# Redesigning a minibinder for an AraC family ligand-binding domain

The target is an AraC family ligand binding domain-containing protein from Edwardsiella tarda.

Target sequence: MEHPLIAPHIAASRYGAIVIARTIEPTGRLAQKHSHSRGQLVCTFNGVMIIQLAEGAWLLLPRYLLWLPPHHPHCLQSPAQPATGIALYIRPRACIRLPRQPCILPLSSLLQVALQRALT

Starting minibinder: PDVVRVTGTVNGRTMTFVFLSAKSAEARELRRLIARLLGGDDEEEEEEEEDEEDEEDDEEFLEYLLRLAQ

Modelled complex:
């Protein structure tokens, strides 16, 4: 099943210092990796997400956060059913002092609350 | 505006996007928390973050998103 992807347009946009997307748009298992200028944070609330990176396939579990630096090639996949979660797209200027390598970290409760507030 | 929300349905899926300007309280708090989590400096920069730059192209993009959300 194929649907229009909005995330590439968001990731290329300069409107807003941070863009929060409530629904993640995972691609199919064999989709090509892509990259964009905004840094990206991804978390899933249920379900597992597979992230295809040059470094290998990474597994993102609920209550964890994935950091993708600006321009880092990636592909987000949901194995069986669409995962639900939040993606943040941060303009490059705000990413200068953030890590230049992808990483996965536990999602802090303070950040989770801040994200939920911004979405409502 | 400091905060712009776009919600719509695409292919039967509800999608919500919230655009936060650099001046918004929401963006400042999120940047602080993100920097703290990822090991960056916890900066409260008194910067005039320039989000007015290139707004014209982004306005066309936002207009496209609003049409898509219908």
């Amino acid at each position: 099943m194929e649907h229009p992807l909005i995330a590439p347009h968001i990731a290329a946009s300069r409107y807003g210092a941070i863009v929060i997307a409530r629904t993640i748009e995972p691609t199919g298992r064999l989709a090509q990796k892509h990259s964009h200028s905004r840094g990206q944070l991804v978390c899933t609330f249920n379900g597992v997400m597979i992230i295809q990176l040059a470094e290998g396939a990474w597994l993102l579990l609920p209550r964890y956060l994935l950091w993708l630096p600006p321009h880092h090639p990636h592909c987000l996949q949901s194995p069986a059913q669409p995962a639900t979660g939040i993606a943040l797209y941060i303009r490059p200027r705000a990413c200068i002092r953030l890590p230049r390598q992808p990483c996965i970290l536990p999602l802090s409760s303070l950040l989770q609350v801040a994200l939920q507030r911004a979405l409502t | 505006p400091d905060v712009v929300r776009v919600t719509g349905t695409v292919n039967g899926r509800t999608m919500t996007f919230v655009f936060l300007s650099a001046k918004s309280a929401e963006a400042r708090e999120l940047r602080r928390l993100i920097a703290r989590l990822l090991g960056g400096d916890d900066e409260e920069e008194e910067e005039e973050e320039e989000d007015e730059e290139d707004e014209e192209d982004d306005e066309e993009f936002l207009e496209y998103l609003l049409r898509l959300a219908q």

All structures and binding effects here are computed, not measured, and may be mistaken.

## Design 1: A22R + D54A

Binder loop residue A22 grazes target A17 and R91, while D54, in the second helix, forms a salt bridge with target R14. Predicted affinity is essentially unchanged, so the starting design remains the incumbent, the best so far. The new arginine rests against target R91 despite their like charges, and the alanine makes no lasting contact. The lost salt bridge appears dispensable, unless the two effects cancel.

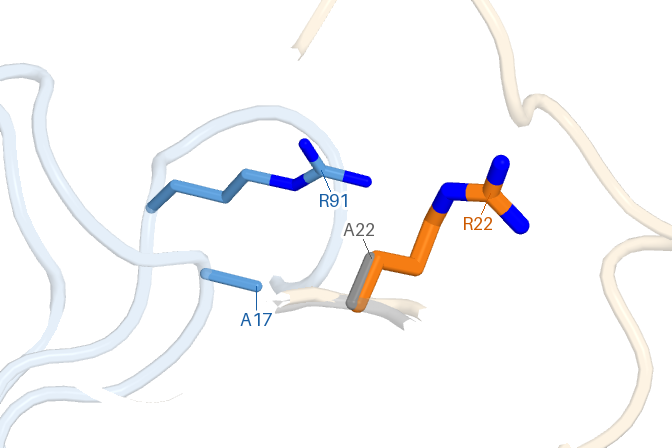
A22R beside target A17 and R91, with the old side chain in gray, the new one in orange and target residues in blue. Here and below, any dashes link polar atoms that lie close in one sampled model; the text counts only contacts that most of the models share.

## Design 2: F17M + L68Y

F17, on the binder's second strand, lies against target I6, I10 and A21, and L68, in the last helix, also touches target I6. The pair is predicted to be tolerated but brings no gain, and the incumbent stays. Methionine reaches the same partners as phenylalanine, while tyrosine only brushes target I6. Position 17 may need hydrophobic bulk more than an aromatic ring.

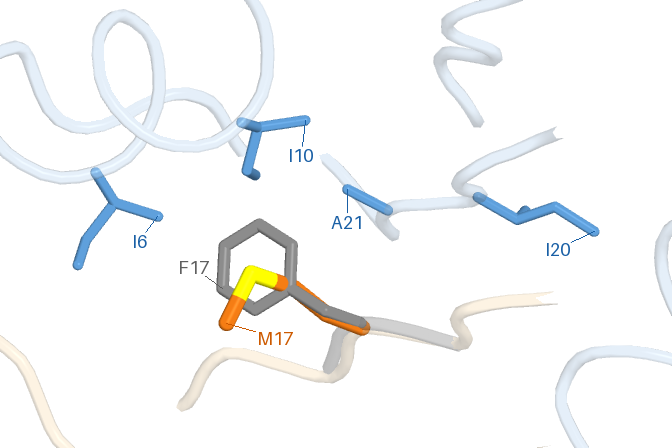
F17M among target I6, I10, I20 and A21.

## Design 3: L38F + D54S

L38, in the binder's first helix, occupies a hydrophobic patch formed by target W67, L98, P99 and L105. D54 pairs with target R14. Computed binding holds level, and neither substitution is kept. Phenylalanine meets the same patch, while serine gives up the salt bridge. Once again, that bridge seems to matter little.

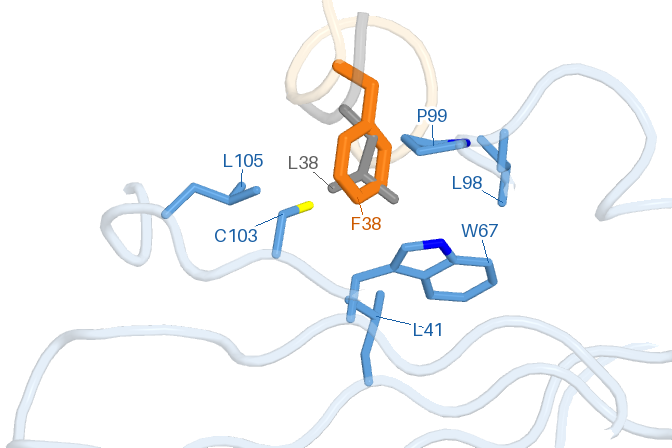
L38F with target L41, W67, L98, P99, C103 and L105.

## Design 4: G8I + V10R + T16E + E52D

In the binder, G8 and E52 have no stable target contacts, V10 skims target P4 and I6, and T16 shares a backbone hydrogen bond with target R22. The combination is predicted to improve binding and becomes the incumbent.

Binder I8 now packs against target I6. E16 keeps the backbone bond and lays its acidic side chain along target R22, while R10 and D52 contribute little visible contact. Extra packing and complementary charge are plausible causes, though no substitution is tested alone.

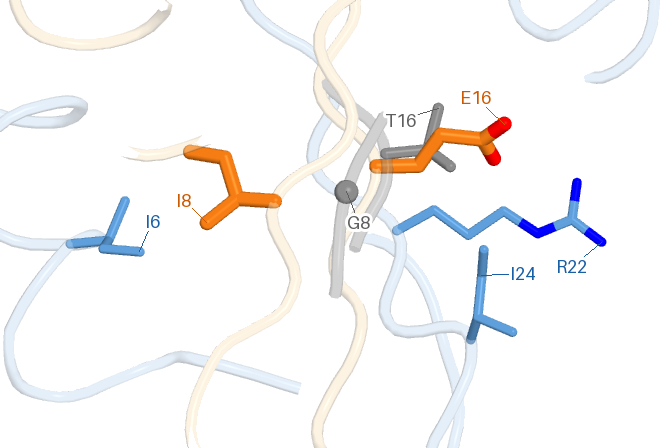
T16E and G8I near target I6, R22 and I24.

## Design 5: L38F + E48M

Binder L38 still sits on the patch around target W67, and E48, in the second helix, has no regular partner. Predicted affinity rises, and both substitutions join the incumbent.

F38 extends its contacts to target C103, and M48 settles against target A94 and R97. Binder E44 and D52 also gain salt bridges to target R97 and R91. Since L38F brought no gain in design 3, methionine is a tempting explanation, but the background has changed too.

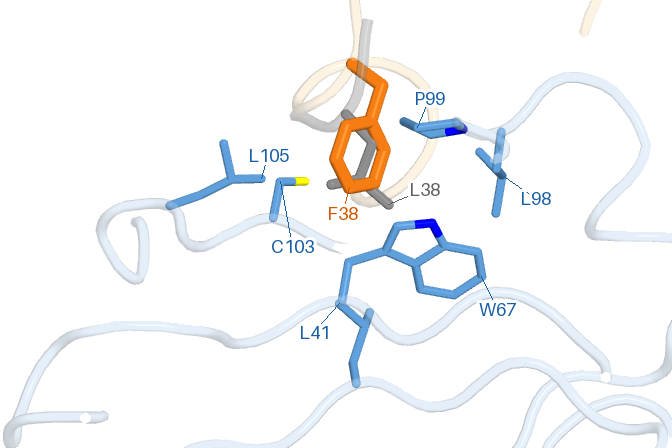
L38F amid target L41, W67, L98, P99, C103 and L105.

## Design 6: M15Q + D51L + D54E

M15, on the binder's second strand, touches target I6 and E25. D51 is only just in reach of target R93, and D54 currently lacks a stable partner. Computed binding goes up, making this the incumbent.

Q15 hydrogen-bonds to target E25, which also gains a salt bridge from binder R10. L51 packs on target R93 while E54 pairs with its charge. Arginine has a hydrocarbon stem and a charged tip, so this arrangement may satisfy both parts.

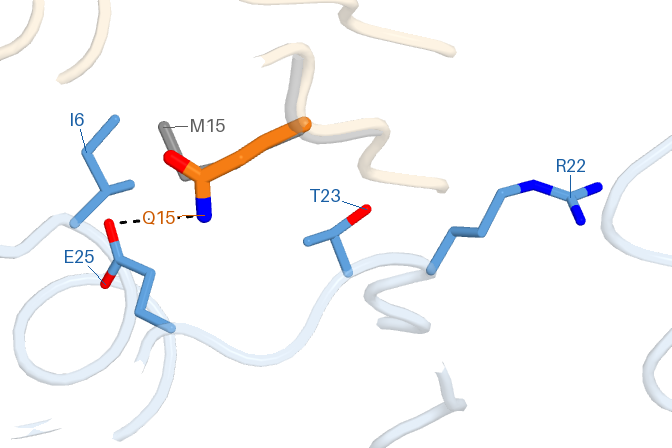
M15Q with target I6, R22, T23 and E25.

## Design 7: E55M + Y64F

Binder loop residue E55 lies against target R91 and hydrogen-bonds to it through its backbone. Y64, in the last helix, packs against and hydrogen-bonds to target H9. These substitutions are predicted to impair binding and are dropped. Methionine leaves R91 and barely reaches target Y15 and G16. Phenylalanine keeps the packing but lacks the bonding hydroxyl. Either polar loss could be responsible.

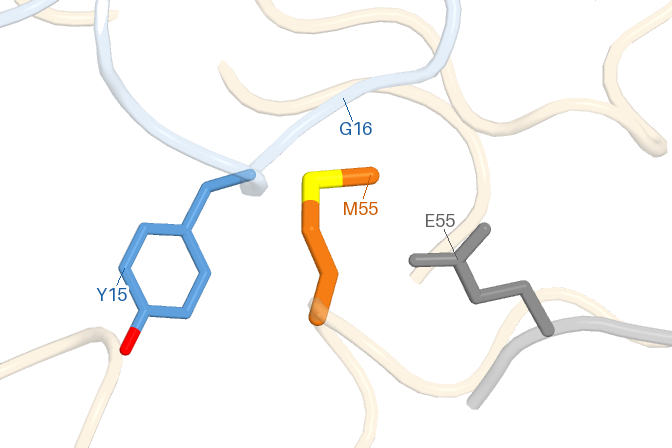
E55M near target Y15 and G16, with the old binder overlaid on the new pose.

## Design 8: V4Q + F19L + I34Y + M48F

Binder V4 touches target Y15, and F19 covers target I10, Y15 and V19. I34 nestles against target L41, I90 and L98, while M48 now only grazes target A94. Predicted affinity falls sharply, and the incumbent stands.

The binder shifts position. Q4 loses target Y15, L19 loses target I10, Y34 keeps the isoleucine's partners, and F48 packs on target A17, I18 and A94. Larger rings at 34 and 48 may displace the binder while its strands lose hydrophobic contact.

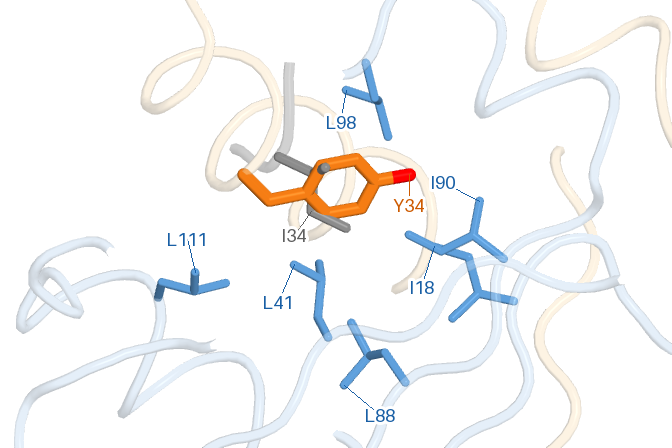
I34Y surrounded by target I18, L41, L88, I90, L98 and L111.

## Design 9: L20V + D57V

Binder L20 makes backbone hydrogen bonds with target A17 and I18 and packs against the latter. Loop residue D57 touches target Y15, bonds to the backbone of target G16 and forms a salt bridge with target R91. This pair is predicted to be severely damaging and is discarded. V20 preserves the leucine's contacts, but V57 retains none of the aspartate's. That points to D57 as an anchor, without clearing L20V.

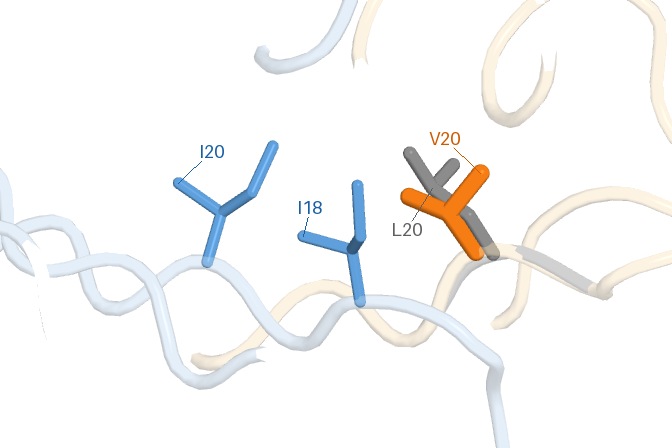
L20V next to target I18 and I20.

## Design 10: L20F + E56A

L20 again starts out paired with target A17 and I18, while binder E56 sits at the fringe of target R14 and R91. Computed binding goes down, so the incumbent holds. F20 keeps the backbone bonds but trades packing on target I18 for I20 and A118. A56 remains peripheral. Leucine may fit better than either replacement tried, though removing a negative charge near the arginines could also hurt.

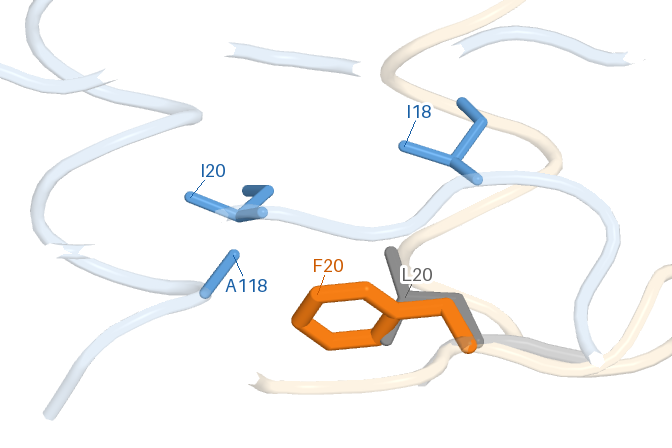
L20F alongside target I18, I20 and A118.

## Design 11: Q15I + L51M

Binder Q15 hydrogen-bonds to target E25, and L51 leans on target R93. The substitutions are predicted to impair binding and are not retained. Isoleucine cannot make that side-chain bond, and binder R10 loses its contacts with target P4, I6 and E25. M51 keeps target R93 and adds A94, so the disturbed polar network seems the likelier cause.

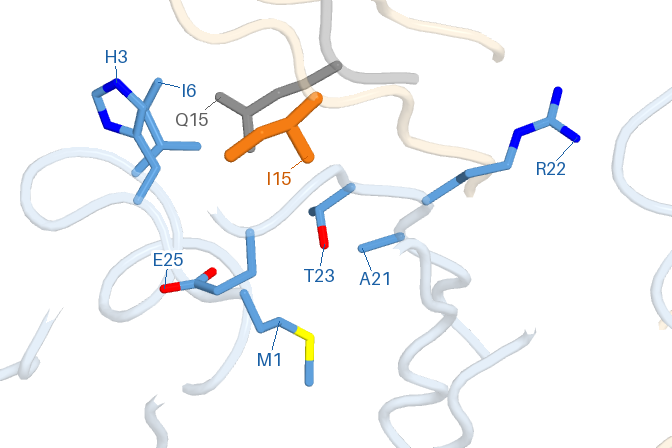
Q15I near target M1, H3, I6, A21, R22, T23 and E25.

## Design 12: E16F + F38Y

Binder E16 holds target R22 through a backbone bond and a salt bridge. F38 fills the patch of target W67, L98, P99 and L105. Predicted affinity falls steeply, leaving the incumbent in place.

F16 keeps the backbone bond but cannot pair charges. Y38 leaves target W67, L98 and P99, packs on L65, L105 and L111, and bonds to the backbone of P106 and S108. A site that accepts leucine and phenylalanine may be poorly suited to a hydroxyl.

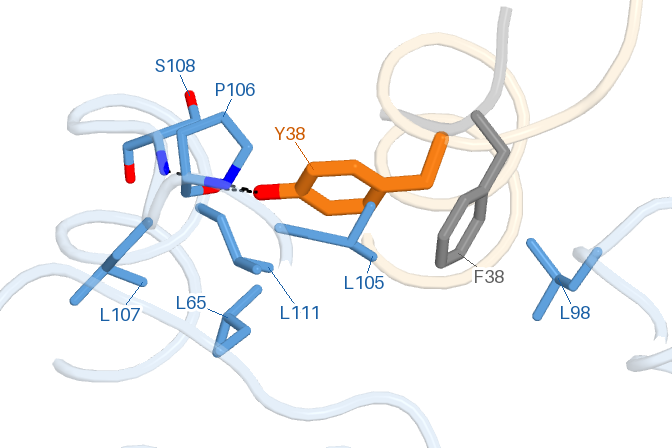
F38Y with target L65, L98, L105, P106, L107, S108 and L111.

## Design 13: R5Y + L65R

R5, on the binder's first strand, hydrogen-bonds to the backbone of target A118, L119 and T120. Binder L65 packs on target I10. Computed binding goes down a long way, and both substitutions are rejected. Y5 bonds only to target T120, and R65 finds no lasting partner. Arginine probably suits the carbonyls at the end of the target's helix much better than it suits the greasy surface of I10.

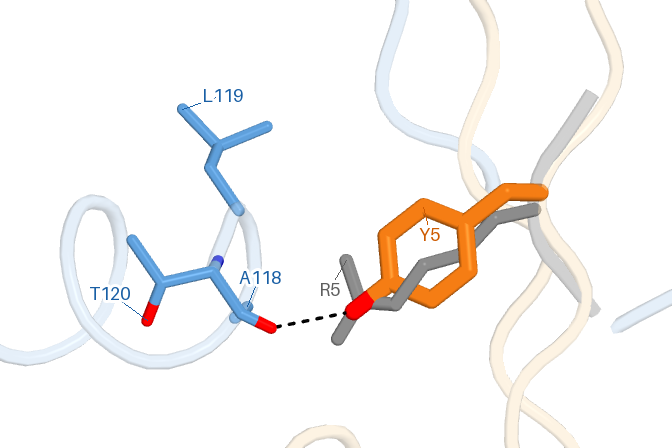
R5Y beside target A118, L119 and T120.

## Design 14: E29Q + E47N + F61W

Binder E29 touches target A114 and pairs with target R117, while E47 pairs with target R97. F61, in the last helix, covers target H9, I10, S13 and Y15. The trio is predicted to be damaging, and the incumbent is unchanged. The neutral amides give up their salt bridges, and tryptophan swaps target I10 for R14. Lost charge pairing and a poorer ring fit could both contribute.

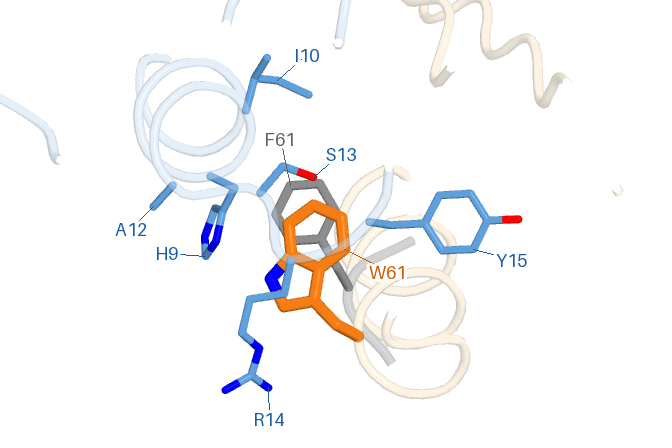
F61W against target H9, I10, A12, S13, R14 and Y15.

## Design 15: E16D + L51D + F61I

Binder E16 pairs with target R22, L51 rests on target R93, and F61 spans target H9, I10, S13 and Y15. Predicted affinity falls, so none of these changes carries forward. D16 preserves the glutamate's interactions, D51 replaces packing with a salt bridge, and I61 no longer reaches target Y15. Reduced hydrophobic coverage at 51 or 61 is a reasonable explanation.

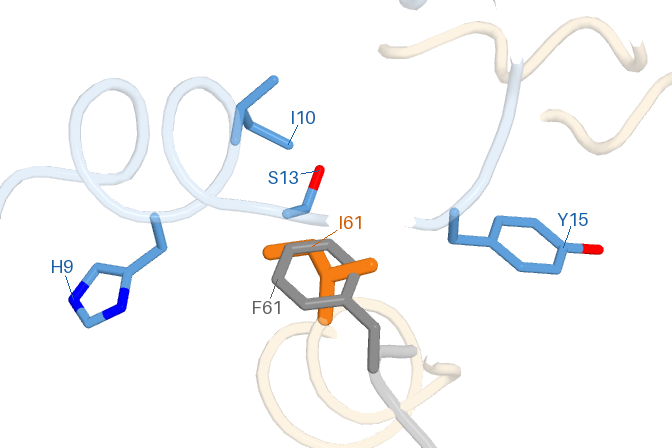
F61I with target H9, I10, S13 and Y15.

## Design 16: S21E + R31Q

Binder S21 has only glancing contact with target A17, as does R31 with target A17 and I18. The pair is predicted to impair binding and is set aside. E21 gains a hydrogen bond to target Y15, and Q31 stays marginal. Binder E44 and E47 lose packing on target R97, but the local contacts do not explain the decline.

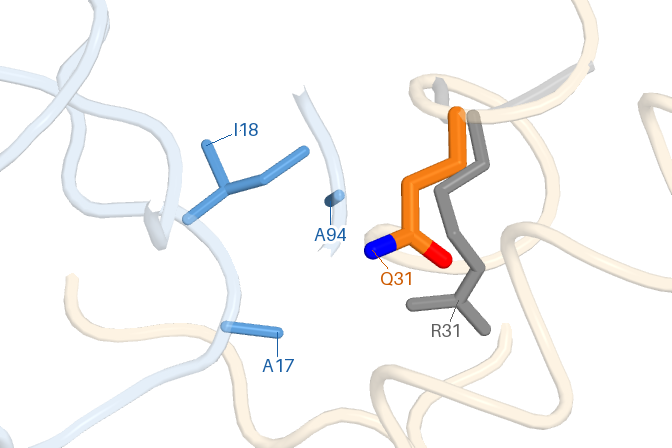
R31Q near target A17, I18 and A94.

## Design 17: G40L + E60G

Neither G40, in the loop after the binder's first helix, nor E60, in its last helix, has a stable target contact. The substitutions are predicted to be advantageous, and this design takes over as incumbent.

L40 packs on target R97 and L98, and nearby binder L37 and F38 both gain contact with target L41. G60 still has no partner. Extending the hydrophobic patch likely helps, although an indirect effect of E60G remains possible.

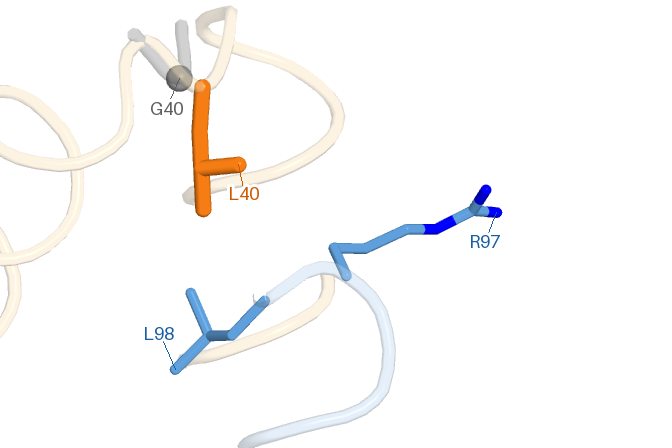
G40L against target R97 and L98.

## Design 18: L30V + E47F

L30, in the binder's first helix, touches target I18, L88, A114 and L115. E47 forms a salt bridge with target R97. Computed binding hardly moves, and the incumbent remains. The shorter V30 reaches only target I18, while F47 packs on target I96 and R97. One gain may offset one loss, or both changes may be mild.

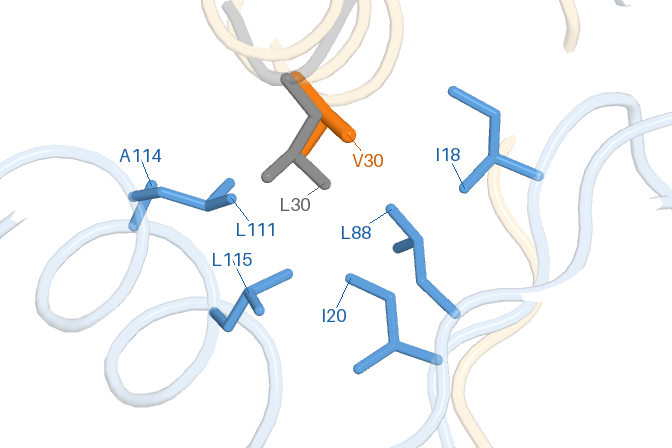
L30V among target I18, I20, L88, L111, A114 and L115.

## Design 19: R10V + L33A + L51D + D52E

Binder R10 hydrogen-bonds to target H3 and the backbone of P4, and packs on H3 and I6. L33 touches target L110 and L111, L51 touches target R93, and D52 touches target A17. Predicted affinity falls, and the incumbent is retained.

V10 keeps only its packing on target H3, A33 offers the same partners less surface, and E52 loses contact. D51 again trades packing for a salt bridge, as in design 15. Any of these could contribute.

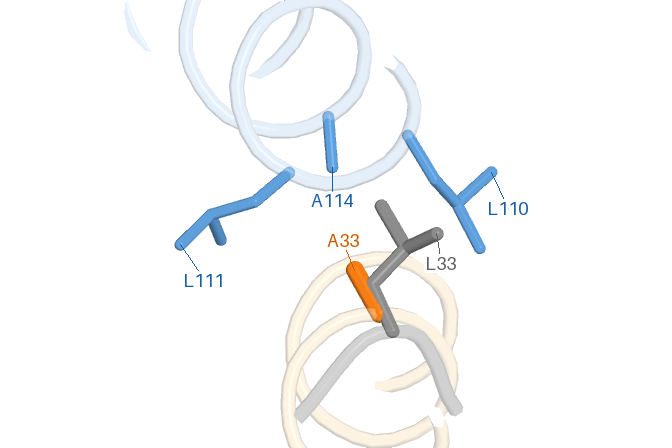
L33A beside target L110, L111 and A114.

## What the predictions favor

Design 17 is the best overall, with a confidently modelled interface and much better predicted binding than the start. It carries G8I + V10R + M15Q + T16E + L38F + G40L + E48M + D51L + E52D + D54E + E60G.

Final sequence: PDVVRVTITRNGRTQEFVFLSAKSAEARELRRLIARLFGLDDEEEEEMEELDEEEEDDEGFLEYLLRLAQ

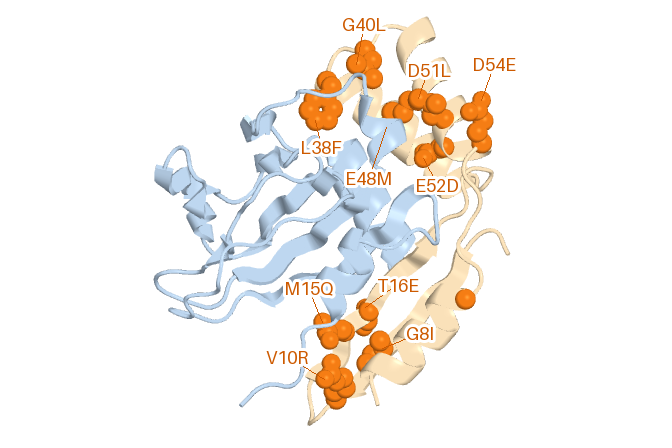
The final complex, with the target in pale blue, the binder in pale orange and side chains that differ from the start as orange spheres.

Because substitutions came in groups, the preferences at single positions are inferences. The predictions favor a binder strand paired with the target's A17 to R22 strand, using backbone bonds from V18 and L20, with hydrophobic side chains at 17 through 20. An acid at binder 16 complements target R22, and arginines at 5 and 10 bond near the target's two ends.

The binder's first helix and following loop should present hydrophobic residues at 30, 33, 34, 37, 38 and 40 to the surface lined by target L41, W67, L98, L105 and L111. In the last helix, binder F61, L65 and L68 cover the region of target I6, H9 and I10, while Y64 bonds to H9.

Around target R91, R93 and R97, the models favor mixing charge with packing: acids at binder 54, 55 and 57, methionine at 48, leucine at 51, and either glutamate or possibly an aromatic ring at 47.

The largest predicted losses argue against tyrosine at binder 34 or 38, a charge at 65, and replacing R5, E16 or D57 with uncharged, more hydrophobic residues. They also favor leaving V4, F19 and L20 alone and avoiding a bulky ring at 48.